Researcher: What is the target, and where is its site?

Modeller: It is a rhodanese domain-containing protein from Pseudomonadota, possibly just one domain of it. The site spans several helices and neighboring loops.

Researcher: The target sequence is MELSFEERVAEAKAQVSAVSPHEASQTRQSNPEVLFIDPRDAESIEKTTGIIPGALNVALSTLSSEEDNALPNELADRTRSIIAACQGGPMGALAAYALKKRGYENVRFMDGGTQAWLEAGFETVR

The starting nanobody, numbered sequentially along its chain, is QVQLQESGGGLVQAGGSLRLSCAASGSSVSGYAMGWYRQAPGKQREFVAISYGGGAVYAGSVKGRFTISRDNAKNTVYLQMNSLEPEDTAVYYCNVEYGDRQYWGQGTQVTVSA

The two are predicted to dock like this:
């Protein structure tokens, strides 16, 4: 089955929960084990928002791979709380859903992405 | 591969309005996050607005004055700019997060005279 990008994002959003930037910040304050991930390439991060401090930059293609040993060690624990953030949300939703399909049970995406994080007054790094 | 082309810039007096367009070609951008950045002479490129399907984010300096919208049938995103101020003078760039990459237009000049 071939879904359009818009259809894939809608499917992902039906399966994974969104968090606001404020909710994500509060989650990290109360649970330092939460892992932020960013599925963008390095150039996109540099030229737009930067990356949320401490976030793991891992390509969507890696997250979607059927090979378990393709994932970084930071993702070895499938019970870990994970929040995916791209520039504006759609890629984050796809990343979270890719992980959910691999058996991760506590994955969410940031509504409005890293750009919304910045406009809420939180920091990024480059 | 996606190409973006901005249009609709020009000279306008303070208090005026302009609507910028960004037409995408090469692939459908429906469902992708698309946005506007601007760069004034001697300054770094700054965020203006992004549309991400179900919502939009605006820079604080443009909230209430600018509105981003899309027409997926035309593969186009718009920026309606009202109550323009001289400080809005810049080259306005459209971008899209397509796949894991960012694509940028070549820019359209907006000049707001006092």
């Amino acid at each position: 089955m071939e879904l359009s990008f818009e259809e894939r994002v809608a499917e992902a959003k039906a399966q994974v929960s969104a968090v606001s930037p404020h909710e994500a910040s509060q989650t990290r304050q109360s649970n330092p084990e939460v892992l932020f991930i960013d599925p963008r390439d390095a150039e996109s991060i540099e030229k737009t928002t930067g990356i949320i401090p401490g976030a793991l930059n891992v390509a969507l293609s890696t997250l979607s791979s059927e090979e378990d040993n393709a994932l970084p060690n930071e993702l070895a624990d499938r019970t870990r709380s994970i929040i995916a953030a791209c520039q504006g949300g759609p890629m984050g939703a796809l990343a979270a859903y890719a992980l959910k399909k691999r058996g991760y049970e506590n994955v969410r995406f940031m509504d409005g992405g890293t750009q919304a994080w910045l406009e809420a007054g939180f920091e990024t790094v480059r | 591969q996606v190409q973006l082309q901005e249009s609709g810039g020009g000279l306008v007096q303070a208090g005026g309005s302009l609507r910028l367009s960004c037409a995408a070609s090469g692939s459908s951008v429906s469902g992708y996050a698309m946005g506007w950045y601007r760069q004034a002479p001697g300054k770094q490129r700054e965020f203006v607005a992004i549309s991400y399907g179900g919502g939009a984010v605006y820079a604080g300096s443009v909230k209430g004055r600018f509105t981003i919208s899309r027409d997926n049938a035309k593969n186009t995103v718009y920026l309606q700019m009202n109550s323009l101020e001289p400080e809005d003078t810049a080259v306005y760039y459209c971008n899209v997060e397509y796949g894991d990459r960012q694509y940028w237009g070549q820019g359209t000049q907006v000049t707001v005279s006092a």

Modeller: Every structure here is computed, as is every verdict on whether binding rises, falls or holds. Each round mutates the template, the best nanobody so far.

Researcher: What about Tyr52Ser with Gln102Tyr?

Modeller: Tyr52 in CDR2 lies against target Gly88, Pro90 and Gly112 and hydrogen-bonds to Asp111. Gln102 in CDR3 touches target Thr48 and hydrogen-bonds to Ser44 and Gln87. The pair is predicted to bind far worse. No reliable pose emerges, but serine probably leaves a gap, and tyrosine may not reproduce the glutamine's bonds.

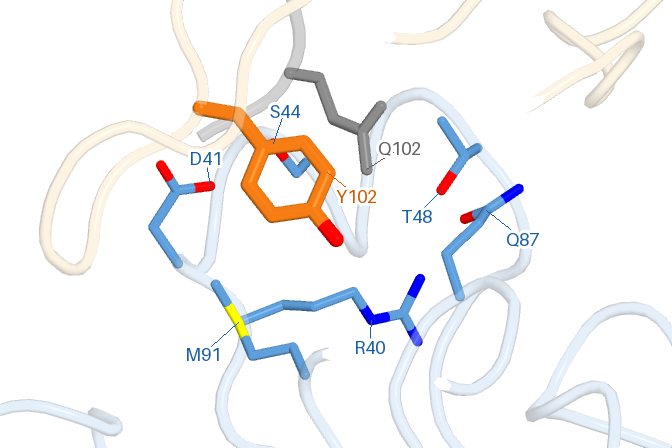
Gln102Tyr near target Ser44, Thr48 and Gln87, with the old side chain gray, the new one orange and target residues blue. Here and below, any dashes link polar atoms that lie close in one sampled model; the text follows the consensus of the predictions, so the two can differ.

Researcher: And Tyr32Phe, Ile50His and Gln102Thr?

Modeller: Tyr32 in CDR1 rests on target Phe5, Ile50 in CDR2 on target Gln87 and Gln115, and Gln102 bridges target Ser44 and Gln87. These mutations are computed to be strongly unfavorable. Placement is uncertain, though threonine may be too short to make that bridge.

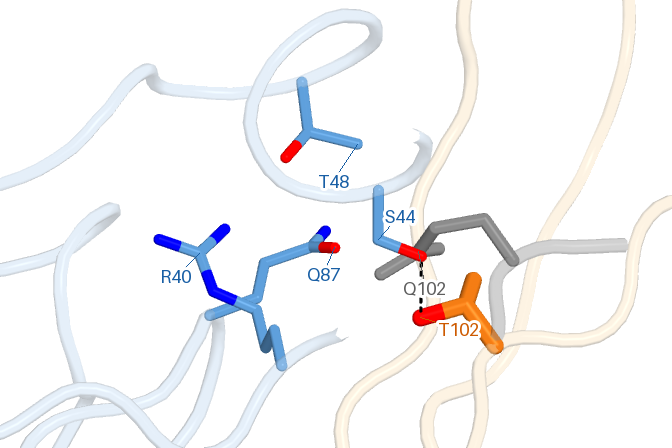
Gln102Thr near target Ser44, Thr48 and Gln87.

Researcher: How do Ala56Ser, Glu97Asp and Gln102Arg fare?

Modeller: Ala56 in CDR2 has no lasting contact, Glu97 in CDR3 meets target Arg40 and Met91, and Gln102 bonds to target Ser44 and Gln87. The set is predicted to destabilize the complex severely, leaving no dependable pose. Shortening the acid and adding a positive charge near target Arg40 could both contribute.

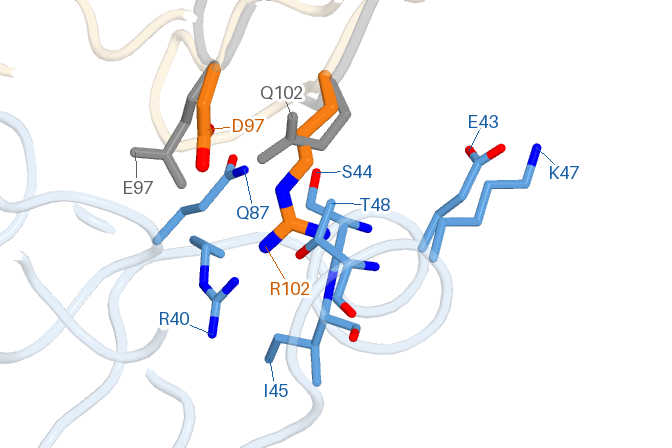
Glu97Asp and Gln102Arg, overlaid on the template's pose, near target Arg40, Ser44 and Gln87.

Researcher: Take Ser30Gln, Tyr52Gln and Ala59Arg.

Modeller: Ser30 in CDR1 hydrogen-bonds to target Glu6, Tyr52 covers the target's Gly88 and Asp111 loops, and Ala59 in CDR2 grazes target Glu119. This variant is predicted to bind much worse and cannot be placed with confidence. Losing the flat ring at 52 is one possible cause.

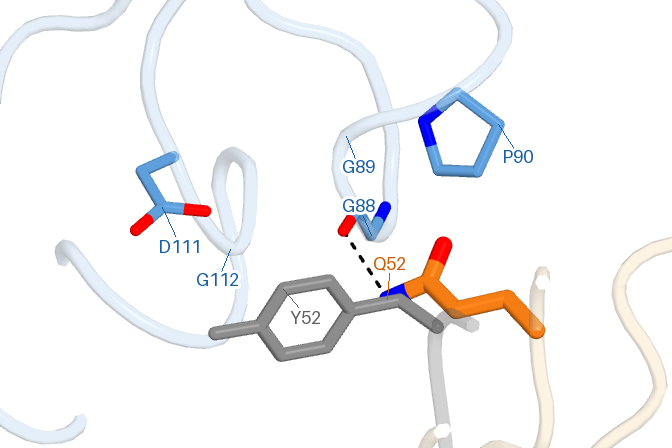
Tyr52Gln near target Gly88, Pro90, Asp111 and Gly112.

Researcher: What about Asp100Phe and Arg101Asp in CDR3?

Modeller: Asp100 shares a backbone hydrogen bond with target Asp41, despite their like charges, while Arg101 brushes target Asp41 and Ser44. The prediction is strongly unfavorable, with no trustworthy pose. One acid leaves, but another arrives beside the same target aspartate, so repulsion may persist.

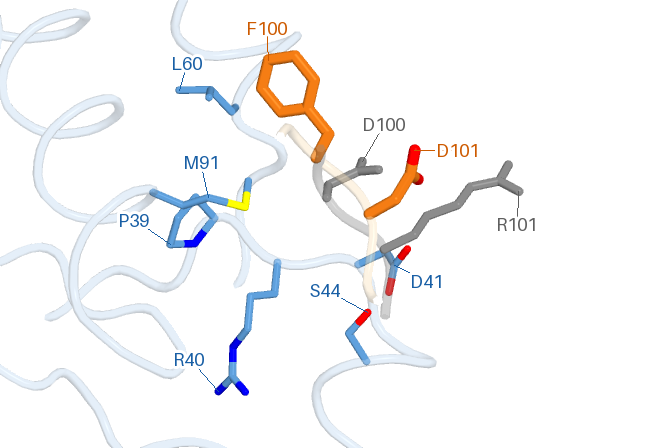
Asp100Phe and Arg101Asp near target Arg40, Asp41 and Ser44.

Researcher: And Tyr32Ser alone?

Modeller: Tyr32 leans on target Phe5. Its replacement is predicted to stabilize the complex and becomes the template. Ser32 only skims target Phe5 and Pro90, while binder Tyr98 now meets Phe5. Ser30 loses its hydrogen bond to target Glu6, and Tyr52 loses its Asp111 bond and Pro90 contact. The smaller residue may let CDR3 settle against the target, outweighing those losses.

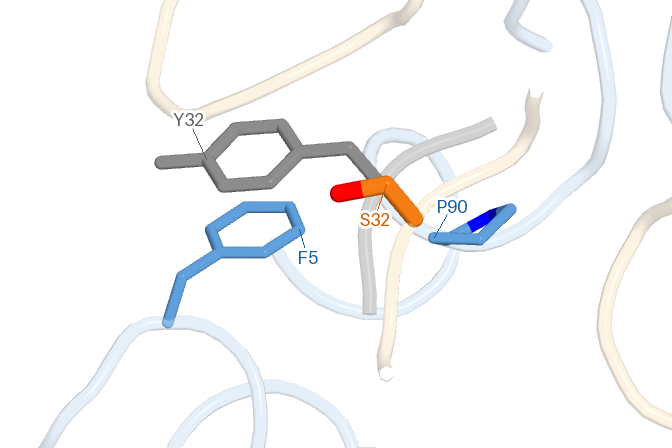
Tyr32Ser near target Phe5 and Pro90.

Researcher: What does Gly99Met do?

Modeller: Gly99 in CDR3 lightly touches target Phe5, Leu60 and Met91. Methionine here is computed to be highly unfavorable. It packs against Phe5 alone, and that contact does not explain the drop. Perhaps the surrounding residues leave it too little room.

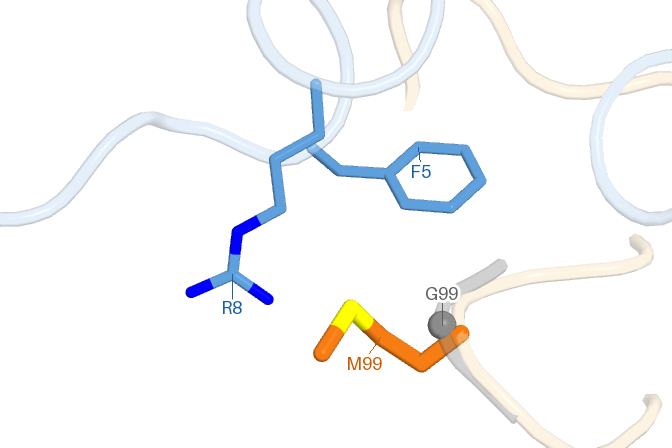
Gly99Met near target Phe5 and Arg8.

Researcher: Consider Ser30Glu, Ser32Lys and Tyr52Asp.

Modeller: Ser30 sits against target Glu6, Ser32 skims target Phe5 and Pro90, and Tyr52 covers target Gly88, Asp111 and Gly112. The trio is predicted to destabilize the complex greatly. No convincing pose results, but both new acids would face target acids, suggesting repulsion.

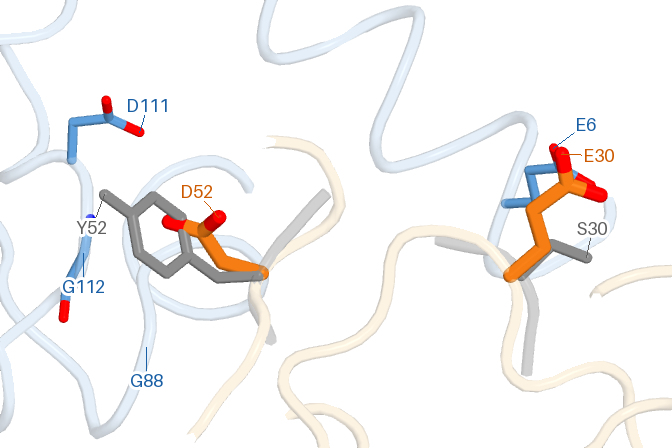
Tyr52Asp and Ser30Glu, overlaid on the template's pose, near target Glu6, Gly88, Asp111 and Gly112.

Researcher: How about Glu97Asp with Gln102Glu?

Modeller: Glu97 now lies along target Cys86, Gln87 and Met91, hydrogen-bonding to the Gln87 backbone. Gln102 touches target Ser44 and also bonds to Gln87. Binding is predicted to be far worse, and the pose is unresolved. Both links to Gln87 may suffer, since aspartate is shorter and glutamate lacks the amide's hydrogen-bond donor.

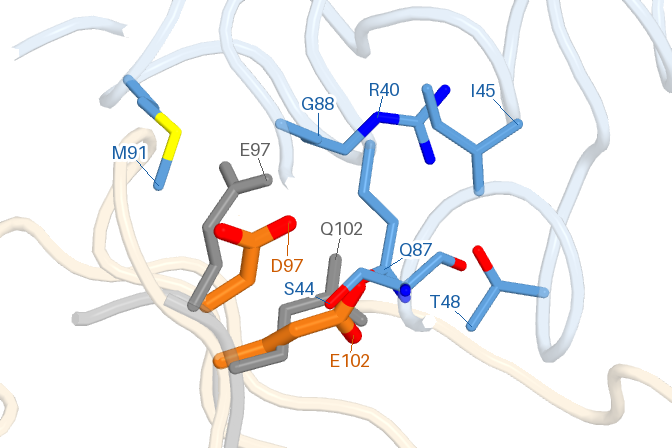
Glu97Asp and Gln102Glu, overlaid on the template's pose, near target Arg40, Ser44 and Gln87.

Researcher: And Gly31Asn with Gln102Glu?

Modeller: Gly31 in CDR1 grazes target Phe5, Glu6, Val9 and Pro90, and Gln102 has its Ser44 contact and Gln87 bond. This pairing is computed to be unfavorable. Asn31 packs against target Glu6 and Val9, and it joins binder Ser28 and Ser30 in hydrogen-bonding to Glu6. Glu102 still touches Ser44 but drops the Gln87 bond, which may matter more than CDR1's gains.

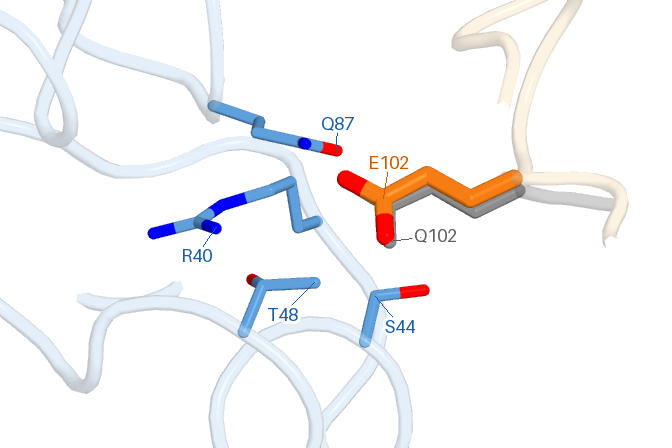
Gln102Glu near target Arg40, Ser44 and Gln87.

Researcher: What happens with Ala33Ile and Glu97Lys?

Modeller: Ala33 in CDR1 fits against target Gly88 and Pro90, and Glu97 bonds to the target's Gln87 backbone. Together the mutations are predicted to destabilize the complex sharply, with no credible pose. Isoleucine may crowd the loop, and lysine cannot accept a hydrogen bond as glutamate does.

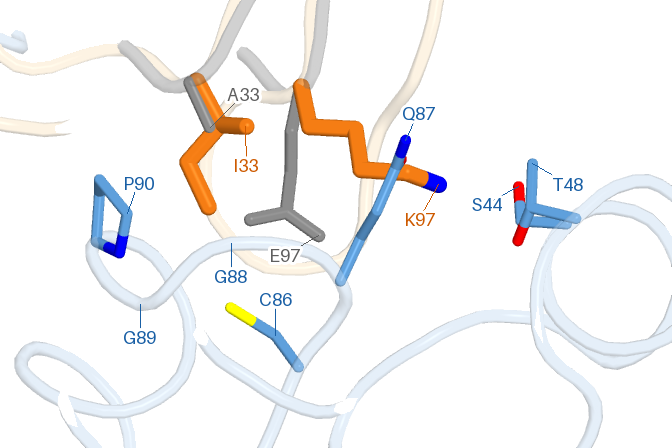
Glu97Lys and Ala33Ile, overlaid on the template's pose, near target Gln87, Gly88 and Pro90.

Researcher: Take Tyr52His, Tyr98Met and Gly99Met.

Modeller: Tyr52 covers target Gly88, Asp111 and Gly112, Tyr98 in CDR3 rests on target Phe5, and Gly99 skims Phe5, Leu60 and Met91. The combination is predicted to bind better and becomes the template. His52 keeps Asp111 and Gly112, Met98 keeps Phe5, and Met99 reaches target Phe5, Arg8, Leu60 and Leu94. Ser32 gains Phe5 and Glu97 bonds to the Gly88 backbone, though Ile50 leaves Gln115.

Gly99Met alone was unfavorable, so context matters. A flexible neighbor at 98 may let it enter this largely hydrophobic patch, but no single mutation can take the credit.

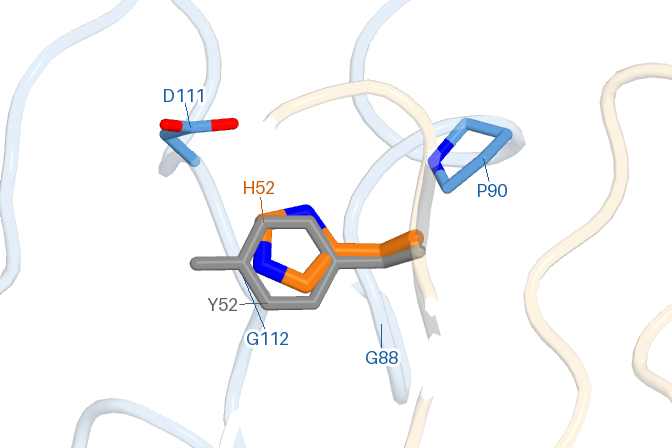
Tyr52His near target Gly88, Asp111 and Gly112.

Researcher: What about Ser30Asn and Arg101Gly?

Modeller: Ser30 contacts target Glu6, and Arg101 just brushes target Asp41. The change is computed to be favorable, so both mutations enter the template. The new residues make much the same contacts. Elsewhere, Ile50 regains target Gln115, His52 reaches Gly88, and Glu97 picks up Arg40 while losing its Gly88 bond. Glycine may let CDR3 relax, though the contacts do not settle the cause.

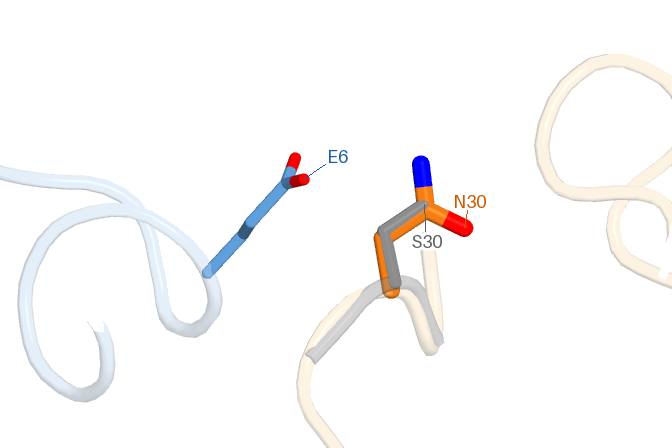
Ser30Asn beside target Glu6.

Researcher: And Glu97Asp by itself?

Modeller: Glu97 touches target Arg40, Cys86, Gln87 and Met91 and bonds to the Gln87 backbone. With aspartate, the nanobody is predicted to bind worse. Asp97 retains only Gln87 packing, without the bond, and Ile50 again loses target Gln115. The charge is unchanged, so reach is the likely issue.

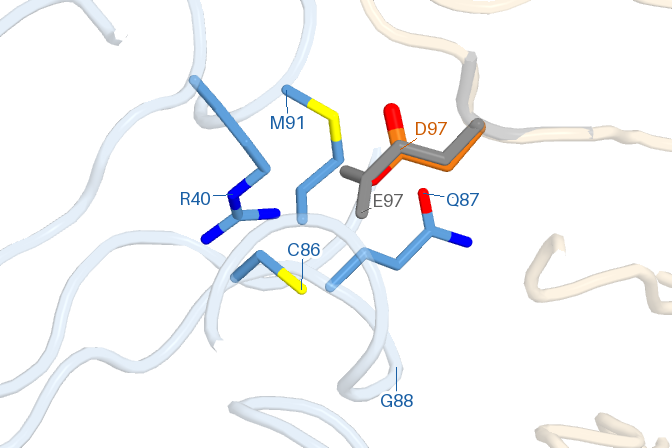
Glu97Asp near target Arg40, Cys86, Gln87 and Met91.

Researcher: How do Ser32Asn and Ile50Phe fare?

Modeller: Ser32 sits against target Phe5, and Ile50 against target Gln87 and Gln115. These mutations are computed to be very unfavorable. Asn32 keeps Phe5, while Phe50 trades Gln115 for Gly88. Glu97 gains a Gly88 backbone bond and Gln102 meets Thr48, but Tyr37 loses target Thr48, Glu97 loses Arg40, and Met98 loses Phe5. The added bulk may shift the whole binding face.

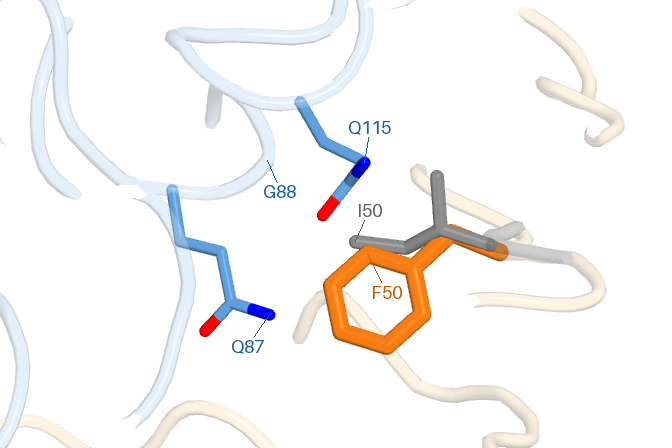
Ile50Phe near target Gln87, Gly88 and Gln115.

Researcher: What about Ser32Phe, Gly54Ile and Asn95Tyr?

Modeller: Ser32 contacts target Phe5, Gly54 in CDR2 grazes target Lys13 and Asp111, and Asn95 in CDR3 hydrogen-bonds to target Gln87. The set is predicted to destabilize the complex. Phe32 stays on Phe5, Ile54 finds no stable partner, and Tyr95 both bonds to and packs against Gln87. Despite new contacts from His52, Val57 and Gly60, Ala33 leaves target Gly88, and the bonds from Tyr37 to Gln115 and Glu97 to Gln87 disappear. The larger residues may displace their neighbors.

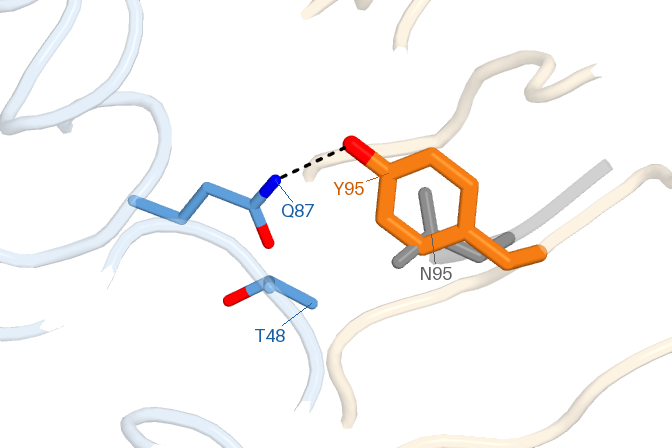
Asn95Tyr near target Thr48 and Gln87.

Researcher: Which design comes out best overall?

Modeller: The template carrying Ser30Asn, Tyr32Ser, Tyr52His, Tyr98Met, Gly99Met and Arg101Gly. It is predicted to bind far better than the start, with a confidently modelled interface.

Its sequence is QVQLQESGGGLVQAGGSLRLSCAASGSSVNGSAMGWYRQAPGKQREFVAISHGGGAVYAGSVKGRFTISRDNAKNTVYLQMNSLEPEDTAVYYCNVEMMDGQYWGQGTQVTVSA

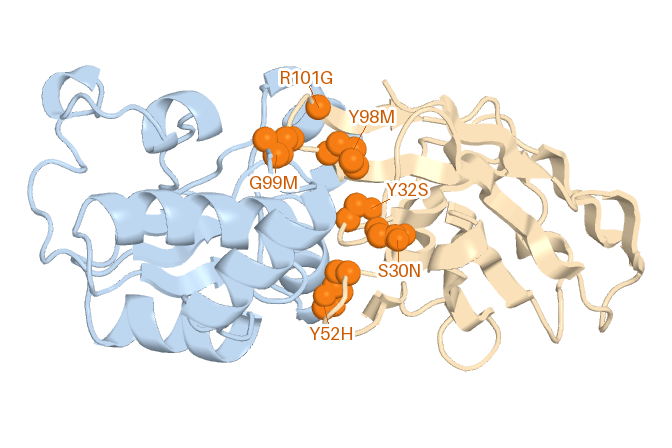
The whole final complex, with the target pale blue, the binder pale orange and side chains that differ from the start as orange spheres.

Researcher: So what does this target want from a binder?

Modeller: The predictions favor hydrogen bonds around target Gln87, supplied by binder Tyr37, Asn95, Glu97 and Gln102. Position 97 seems to need glutamate's length, and every variant replacing Gln102 fares worse, though always alongside other mutations.

Around target Phe5, they favor a small serine at 32 and flexible methionines at 98 and 99, which arrived together with His52. That ring covers target Gly88, Asp111 and Gly112, while compact Ala33 fits against Gly88 and Pro90. Binder Phe47, Ile50 and Val57 cover the helix bearing target Gln115 and Glu119, and Tyr37 and Trp104 meet target Thr48. Neutral Asn30 beside target Glu6 is favored together with Gly101.

The predictions argue against shortening Glu97 or adding Met99 alone. More tentatively, since the evidence comes from combined mutations, they disfavor extra bulk at binder positions 32, 33 and 50, and new acids facing target Glu6, Asp41 or Asp111.